Interviewer: The target is 2-amino-4-hydroxy-6-hydroxymethyldihydropteridine pyrophosphokinase from Planctomycetota.

Target sequence: MSRETVKAYVGLGSNLGDRAGMLRRAIEGLCALGEPGTLVVSSVYETAPVDAPAGSPSFLNAVAGVTTKLDAPSLRDALMRLERAAGRQTGDRNAPRELDLDLLFFGDRVIETAELTVPHPRLHERRFVLEPLAELACGLVHPGLRRTVGDLRDNARTRFPGQVVTRVEVSLDLTLLRG

Starting minibinder: QEELERELYYRRLFFLEHYAIVLDAYFNSSSPRRRRMYLRMMIRGVRDYARFIRRWLRRLRRALQQ

Computed backbone of the complex, before any changes:
Amino acid sequence: MSRETVKAYVGLGSNLGDRAGMLRRAIEGLCALGEPGTLVVSSVYETAPVDAPAGSPSFLNAVAGVTTKLDAPSLRDALMRLERAAGRQTGDRNAPRELDLDLLFFGDRVIETAELTVPHPRLHERRFVLEPLAELACGLVHPGLRRTVGDLRDNARTRFPGQVVTRVEVSLDLTLLRG
Amino acid sequence: QEELERELYYRRLFFLEHYAIVLDAYFNSSSPRRRRMYLRMMIRGVRDYARFIRRWLRRLRRALQQ
Repeated sequence: MSRETVKAYVGLGSNLGDRAGMLRRAIEGLCALGEPGTLVVSSVYETAPVDAPAGSPSFLNAVAGVTTKLDAPSLRDALMRLERAAGRQTGDRNAPRELDLDLLFFGDRVIETAELTVPHPRLHERRFVLEPLAELACGLVHPGLRRTVGDLRDNARTRFPGQVVTRVEVSLDLTLLRG
Repeated sequence: QEELERELYYRRLFFLEHYAIVLDAYFNSSSPRRRRMYLRMMIRGVRDYARFIRRWLRRLRRALQQ
């Protein structure tokens, strides 16, 4: 058994163009960065964008998990490269698709450097993270807050009722990953 | 068409990054089943990108005819 494999959870969001295709391609990347057979993916949720221009489409959000031999900085770097390559343009209806990729958990580790904070510092305040994450990791204990993900989700529902998060029937078309 | 050019720039960049990640996994896998999966991902990615380019060229042509 490798002592160097770690279960990681990544938050995904996209709010422009082929949102489902963007999430699919990001999840394919995560699959390739993880150990065989370890990918798990949540349902897809639709959420209102924060600080977005008028007329911006809503986000599609999901969470994925993989077990990986990569260390946390290497995984974050791969996520950052994909995110940066997706680009972002506020206020432009014809702008490239946006992709947000957030490293939420890296095993039970607490990492606090200038370039990386794990667990993600805002996850406990974000229903668009906690609802899909709880589908995959309800019993996971947040190492800093000492609460389970399920507890954090329930607390966020009470504390942030204005964060509207709706589960949607959107196919990411992940059939290739089953082979 | 500044918006069209920006769309192409990022779509190309993302295609290349996704392709690089999957290709690296392909070469680092010894499992024929996994290698076929990665190859299928890359083939689909190339087909999707080619479809985007054809649509993008039609949109550019329309913009230039104004």

Designer: Every structure and binding outcome here is computed rather than measured.

Interviewer: What happens with tyrosine in place of the binder's Glu3 and isoleucine in place of Glu7?

Designer: That mutant is predicted to bind far more weakly, and has no reliable pose. Neither glutamate, both early in the first helix, touches the target steadily, so the contacts don't explain it. The starting design remains the baseline.

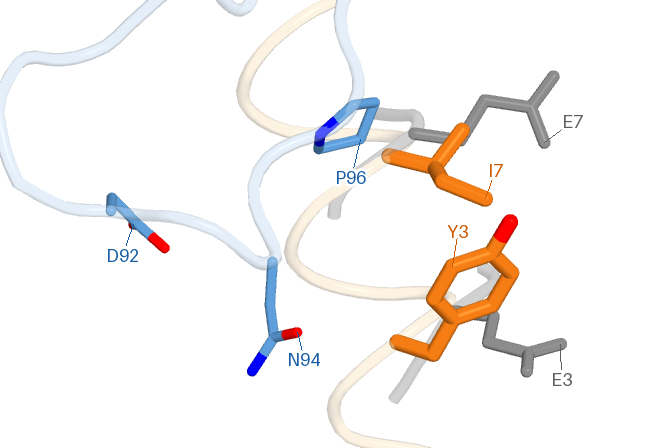
Tyrosine and isoleucine in place of Glu3 and Glu7 near target Asp92, Asn94 and Pro96, with old side chains gray, new ones orange and target residues blue. These views use one predicted model apiece and draw its polar contacts as dashes; the text follows the consensus of the predictions, so the two can differ.

Interviewer: And leucine in place of Ile21, with aspartate in place of Arg44?

Designer: Weaker binding is predicted, so both are dropped. Ile21, on the first helix, lies against the target's Gly29, Leu33 and Leu82; leucine keeps only the latter two. Arg44, on the second helix, rests on target Arg24 and Leu176 and forms a salt bridge and hydrogen bond with Asp173. The shorter, negative aspartate trades all that for a backbone hydrogen bond to target Arg25. Either loss could matter.

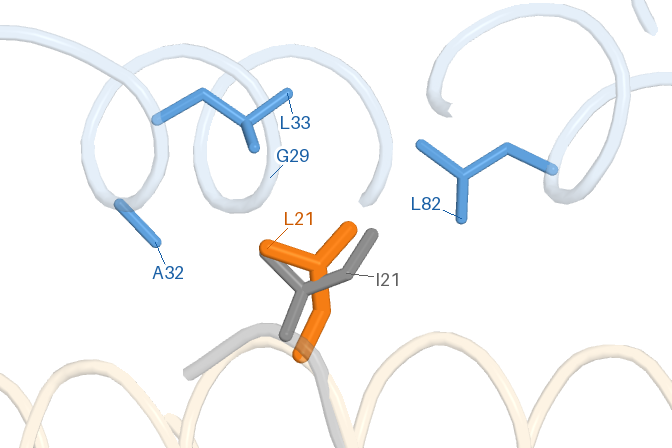
Leucine in place of Ile21, with target Gly29, Ala32, Leu33 and Leu82.

Interviewer: What about serine in place of Leu13 and tyrosine in place of Arg34?

Designer: This mutant is predicted to bind far more tightly and becomes the baseline. Serine still touches the target's Ala85. Tyrosine keeps the arginine's contact with target Pro36 and adds Gly37, plausibly because a flat ring suits that loop. The binder's Tyr10 also gains a hydrogen bond to target Gln89, and Arg44 a salt bridge to target Glu28. Neither mutation can take sole credit.

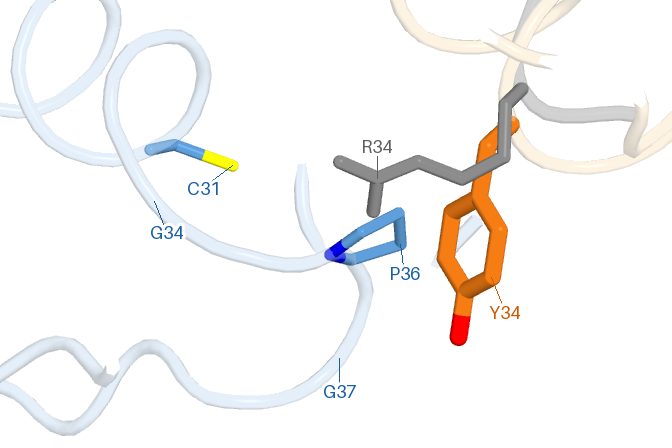
Tyrosine in place of Arg34, with target Cys31, Gly34, Pro36 and Gly37.

Interviewer: Suppose we put phenylalanine in place of Tyr34 and tyrosine in place of Arg44.

Designer: Predicted binding is much weaker, with no trustworthy placement, and the baseline stays. Phenylalanine removes only a hydroxyl beside the target's Pro36 loop. The likelier cost is at binder position 44, where neutral tyrosine cannot form salt bridges with target Glu28 and Asp173.

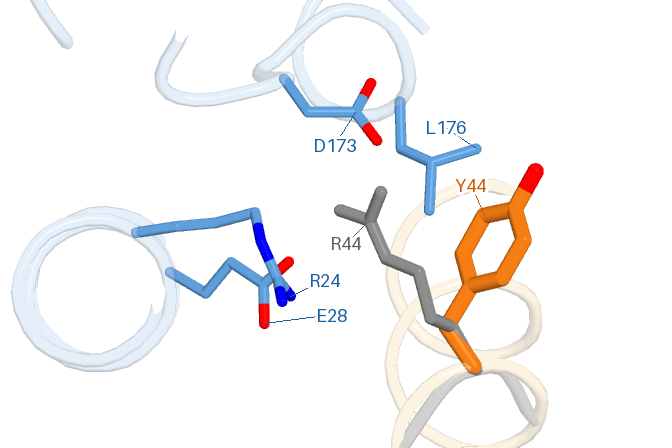
Tyrosine in place of Arg44, laid onto the baseline's pose, with target Arg24, Glu28, Asp173 and Leu176.

Interviewer: How about leucine in place of Phe14 and asparagine in place of Glu17?

Designer: The pair is predicted to bind far more weakly and is discarded. Phe14, on the first helix, nestles among the target's Met22, Arg25, Leu82, Ala85, Ala86 and Leu99, a largely nonpolar patch. The smaller leucine reaches only Met22 and Arg25. Asparagine hydrogen-bonds to the backbone of target Arg81 but loses Glu17's salt bridge to it. Both packing and charge pairing appear to suffer.

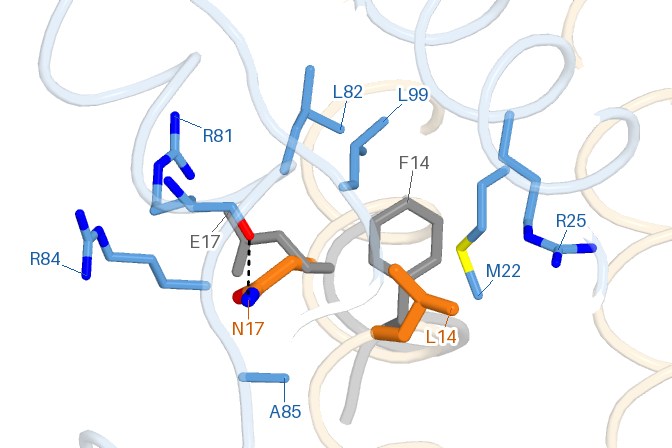
Leucine and asparagine in place of Phe14 and Glu17, with target residues including Met22, Arg25, Arg81 and Leu82.

Interviewer: What does isoleucine in place of Tyr10 do, alongside aspartate in place of Ile21?

Designer: The mutant is expected to bind far more weakly, and its pose is uncertain, so we keep the baseline. Tyr10 lies on the target's Ala86 and Gly87 and hydrogen-bonds to Gln89, which an isoleucine side chain cannot do. Aspartate would bring a charge against target Leu33 and Leu82, probably at the cost of shedding water with no partner in return.

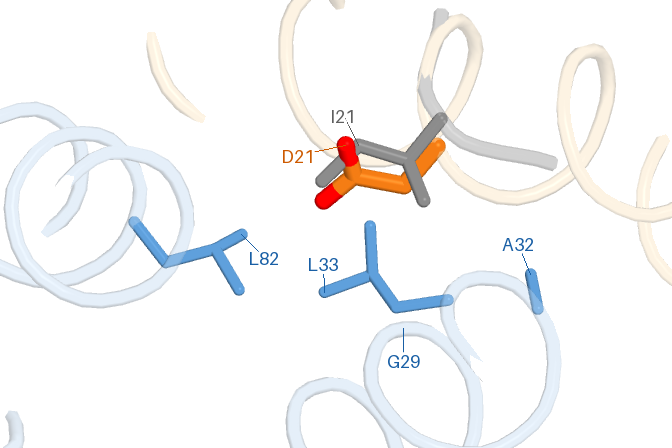
Aspartate in place of Ile21, laid onto the baseline's pose, with target Gly29, Ala32, Leu33 and Leu82.

Interviewer: And aspartate in place of His18, with methionine in place of Ile21?

Designer: Much weaker binding is predicted, without a dependable pose, and neither is kept. His18 leans on the target's Arg25 and hydrogen-bonds to its Glu28, which aspartate could repel. Methionine stays nonpolar, but may fit less snugly than branched isoleucine.

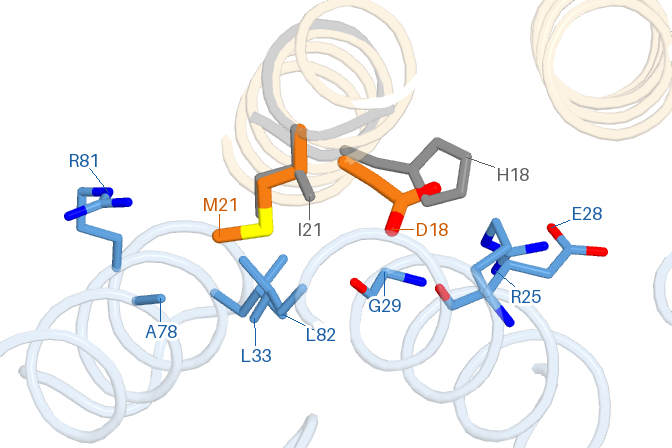
Aspartate and methionine in place of His18 and Ile21, with target residues including Arg25, Glu28, Leu33 and Leu82.

Interviewer: What follows from arginine in place of Asn28 and glutamate in place of Asp48?

Designer: The mutant is predicted to bind more tightly, and both mutations enter the baseline. Asn28, on the first helix, has no steady contact, whereas arginine hydrogen-bonds to the backbone of the target's Ala32. On the second helix, Asp48 pairs only with target Arg24, while glutamate forms salt bridges with Arg24 and Arg25. Extra reach may help at either position.

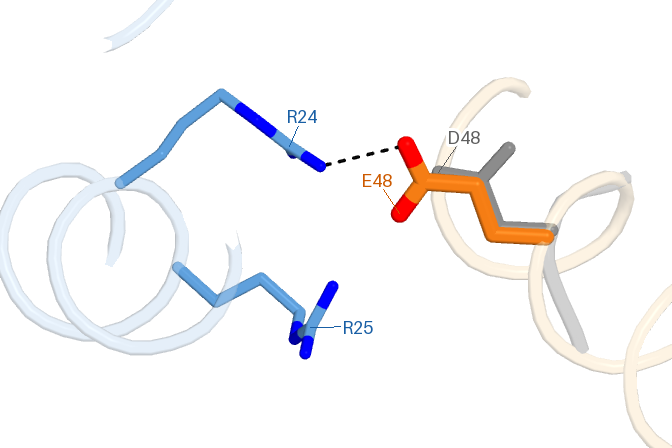
Glutamate in place of Asp48, with target Arg24 and Arg25.

Interviewer: What if we put asparagine in place of both Phe14 and Arg44?

Designer: That design is predicted to bind far more weakly, so the baseline holds. Asn14 touches the target's Met22 and hydrogen-bonds to Arg25, but leaves the rest of the nonpolar patch. Asn44 only grazes target Leu176, and the salt bridges to Glu28 and Asp173 disappear. Small polar side chains seem poor substitutes here.

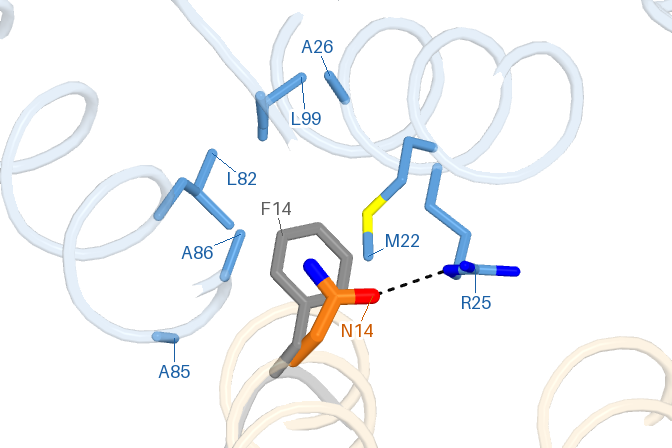
Asparagine in place of Phe14, with target residues including Met22, Arg25, Leu82 and Leu99.

Interviewer: How does glycine in place of Arg11 fare, with arginine in place of Leu57?

Designer: Predicted binding is about the same, and neither is adopted. Glycine removes a positive charge near the target's Arg25 and makes no steady contact itself. Binder position 57 has none before or after. Any relief from repulsion may be small, or offset by glycine's tendency to loosen helices.

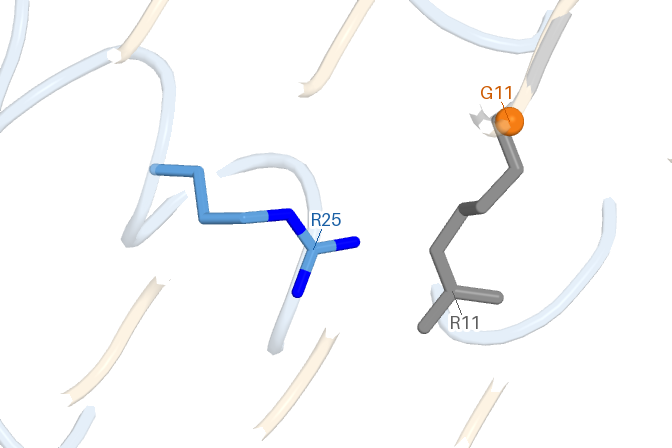
Glycine in place of Arg11, with target Arg25.

Interviewer: And glycine in place of Arg11 with aspartate in place of Glu48?

Designer: This is predicted to bind about as tightly as the baseline, which stays. The like charge near the target's Arg25 goes again, and aspartate pairs only with Arg24. The binder's Ser13 and Phe14 gain hydrogen bonds to the backbone of target Ala85. The salt bridge to Arg25 looks dispensable, at least in this combination.

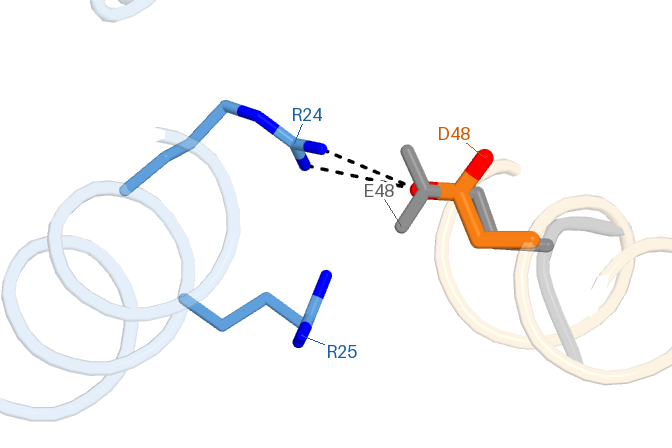
Aspartate in place of Glu48, with target Arg24 and Arg25.

Interviewer: What about tyrosine in place of Arg11 and isoleucine in place of Arg33?

Designer: There is no real change in predicted binding, so neither carries forward. Tyrosine just brushes the target's Arg25. Arg33, on the second helix, hydrogen-bonds to the backbone of target Arg178, while isoleucine rests against the terminal Gly179 instead. Both positions appear to allow quite different chemistry.

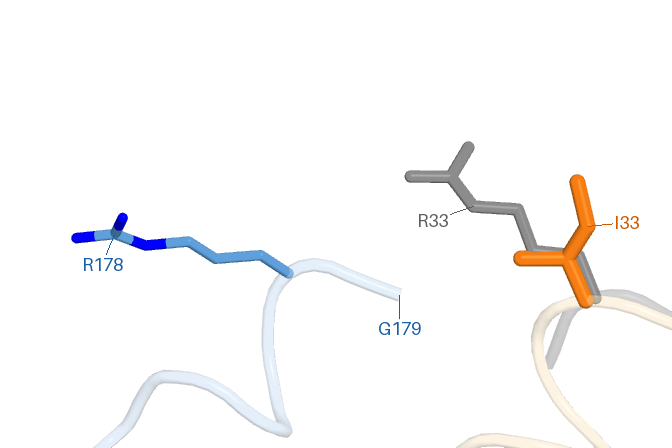
Isoleucine in place of Arg33, with target Arg178 and Gly179.

Interviewer: Suppose we use valine in place of Phe14 and lysine in place of Glu48.

Designer: The mutant is predicted to bind far more weakly, cannot be placed reliably and is set aside. Valine is nonpolar, but probably too short to span the target's patch from Met22 to Leu99. Lysine would swap attraction to target Arg24 and Arg25 for repulsion.

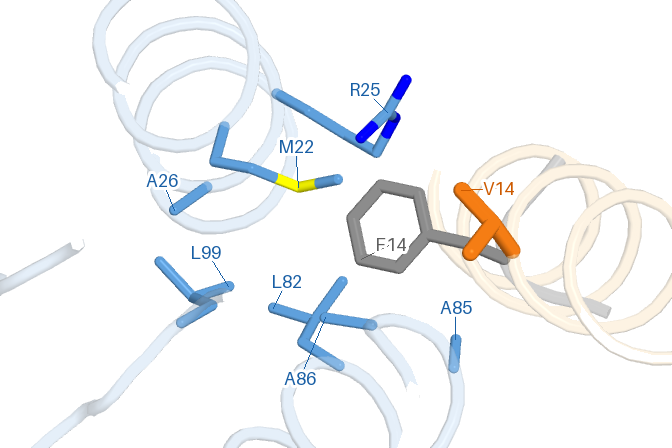
Valine in place of Phe14, with target residues including Met22, Arg25, Leu82 and Leu99.

Interviewer: And alanine in place of Val22, with proline in place of Arg44?

Designer: Far weaker binding is expected, with no convincing pose, and the baseline is unchanged. Val22 only skims the target's Ala32, so there is little direct contact to lose. Proline cannot replace Arg44's salt bridges and, lacking a backbone amide hydrogen, may also kink the binder's second helix.

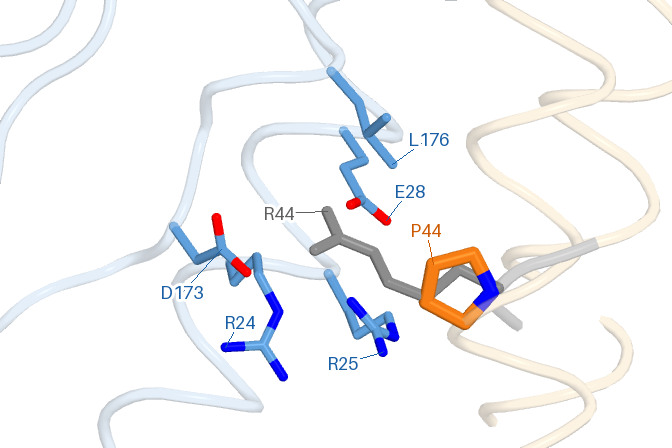
Proline in place of Arg44, with target Arg24, Arg25, Glu28, Asp173 and Leu176.

Interviewer: What comes of leucine in place of Met37 and aspartate in place of Glu48?

Designer: The prediction is weaker binding, so both are left out. Met37, on the second helix, touches the target's Cys31 and Leu177; leucine exchanges Cys31 for Leu176. Aspartate again loses target Arg25, and the binder's Arg28 and Arg33 lose their hydrogen bonds to the target backbone. The same aspartate is tolerated alongside Gly11, which casts suspicion on the leucine without proving it responsible.

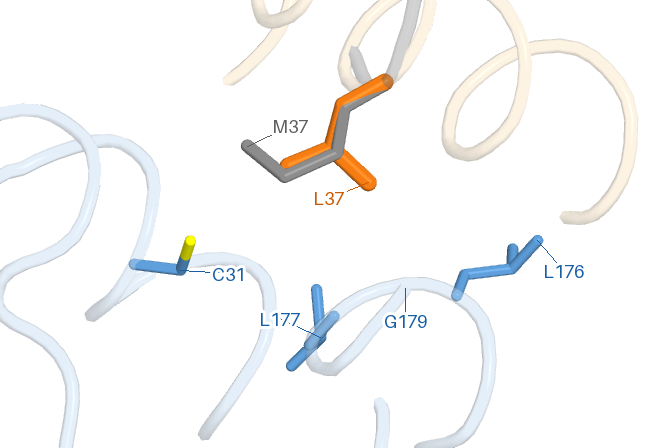
Leucine in place of Met37, with target Cys31, Leu176, Leu177 and Gly179.

Interviewer: How about aspartate in place of Phe14 and asparagine in place of Arg44?

Designer: This mutant is predicted to bind far more weakly, and we keep the baseline. Asp14 gains a salt bridge with the target's Arg25 and a backbone hydrogen bond with Ala85, but gives up the ring's broad nonpolar packing. Asn44 retains only target Leu176. The new charge pair apparently cannot cover the combined losses.

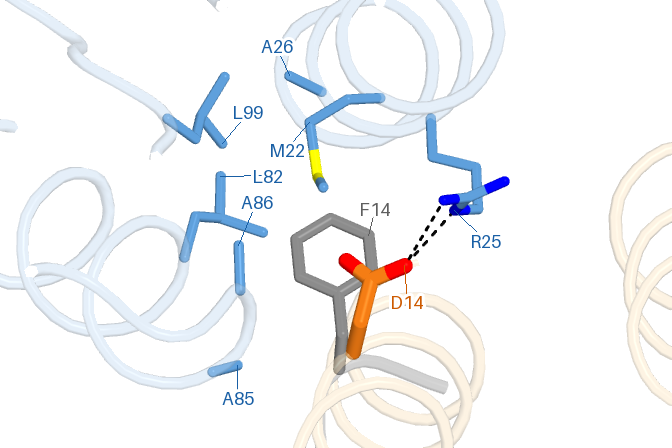
Aspartate in place of Phe14, with target residues including Met22, Arg25, Ala85 and Leu99.

Interviewer: And aspartate in place of Arg33, with arginine in place of Met41?

Designer: Predicted binding is much weaker, the pose is unreliable, and neither is retained. Met41 sits against the target's Glu28, Cys31 and Leu177, where a bulky charged group may fit badly despite the nearby acid. Aspartate would lose Arg33's hydrogen bond, though isoleucine there does without it, so the negative charge is the likelier concern at that position.

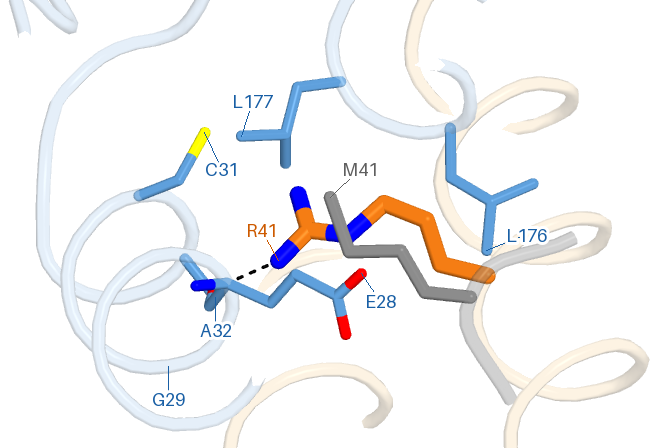
Arginine in place of Met41, with target residues including Glu28, Cys31, Leu176 and Leu177.

Interviewer: Which design comes out best overall?

Designer: The baseline carrying Ser13, Arg28, Tyr34 and Glu48. It is predicted to bind far more tightly than the start, with a confidently modelled interface.

Its sequence: QEELERELYYRRSFFLEHYAIVLDAYFRSSSPRYRRMYLRMMIRGVREYARFIRRWLRRLRRALQQ

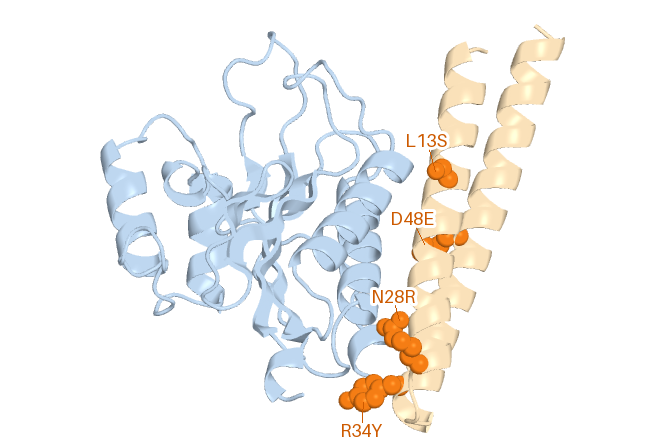
The final complex, with the target pale blue, the binder pale orange and side chains that differ from the start as orange spheres.

Interviewer: So what does this target want from a binder?

Designer: Since the mutations come in pairs, each preference is an inference. On the binder's first helix, the predictions favor a large aromatic at position 14 against the target's Met22, Leu82 and Leu99, and isoleucine at 21 against its Leu33 and Leu82. Around these, the binder's Tyr10, Glu17 and His18 offer polar partners to target Gln89, Arg81 and Glu28 respectively.

On the second helix, they favor arginine at 44 for target Glu28 and Asp173, an acid at 48 for target Arg24, and methionines at 37 and 41 against target Cys31 and Leu177. The binder's Tyr34 and Arg28, which reach target Pro36 and Ala32, each arrive in a mutant predicted to bind more tightly, while binder positions 11 and 57 look permissive.

The predictions argue against shrinking the binder's Phe14, replacing its Arg44, reversing the charge at 48, or putting charged side chains at 21 or 41, where nonpolar ones pack against the target.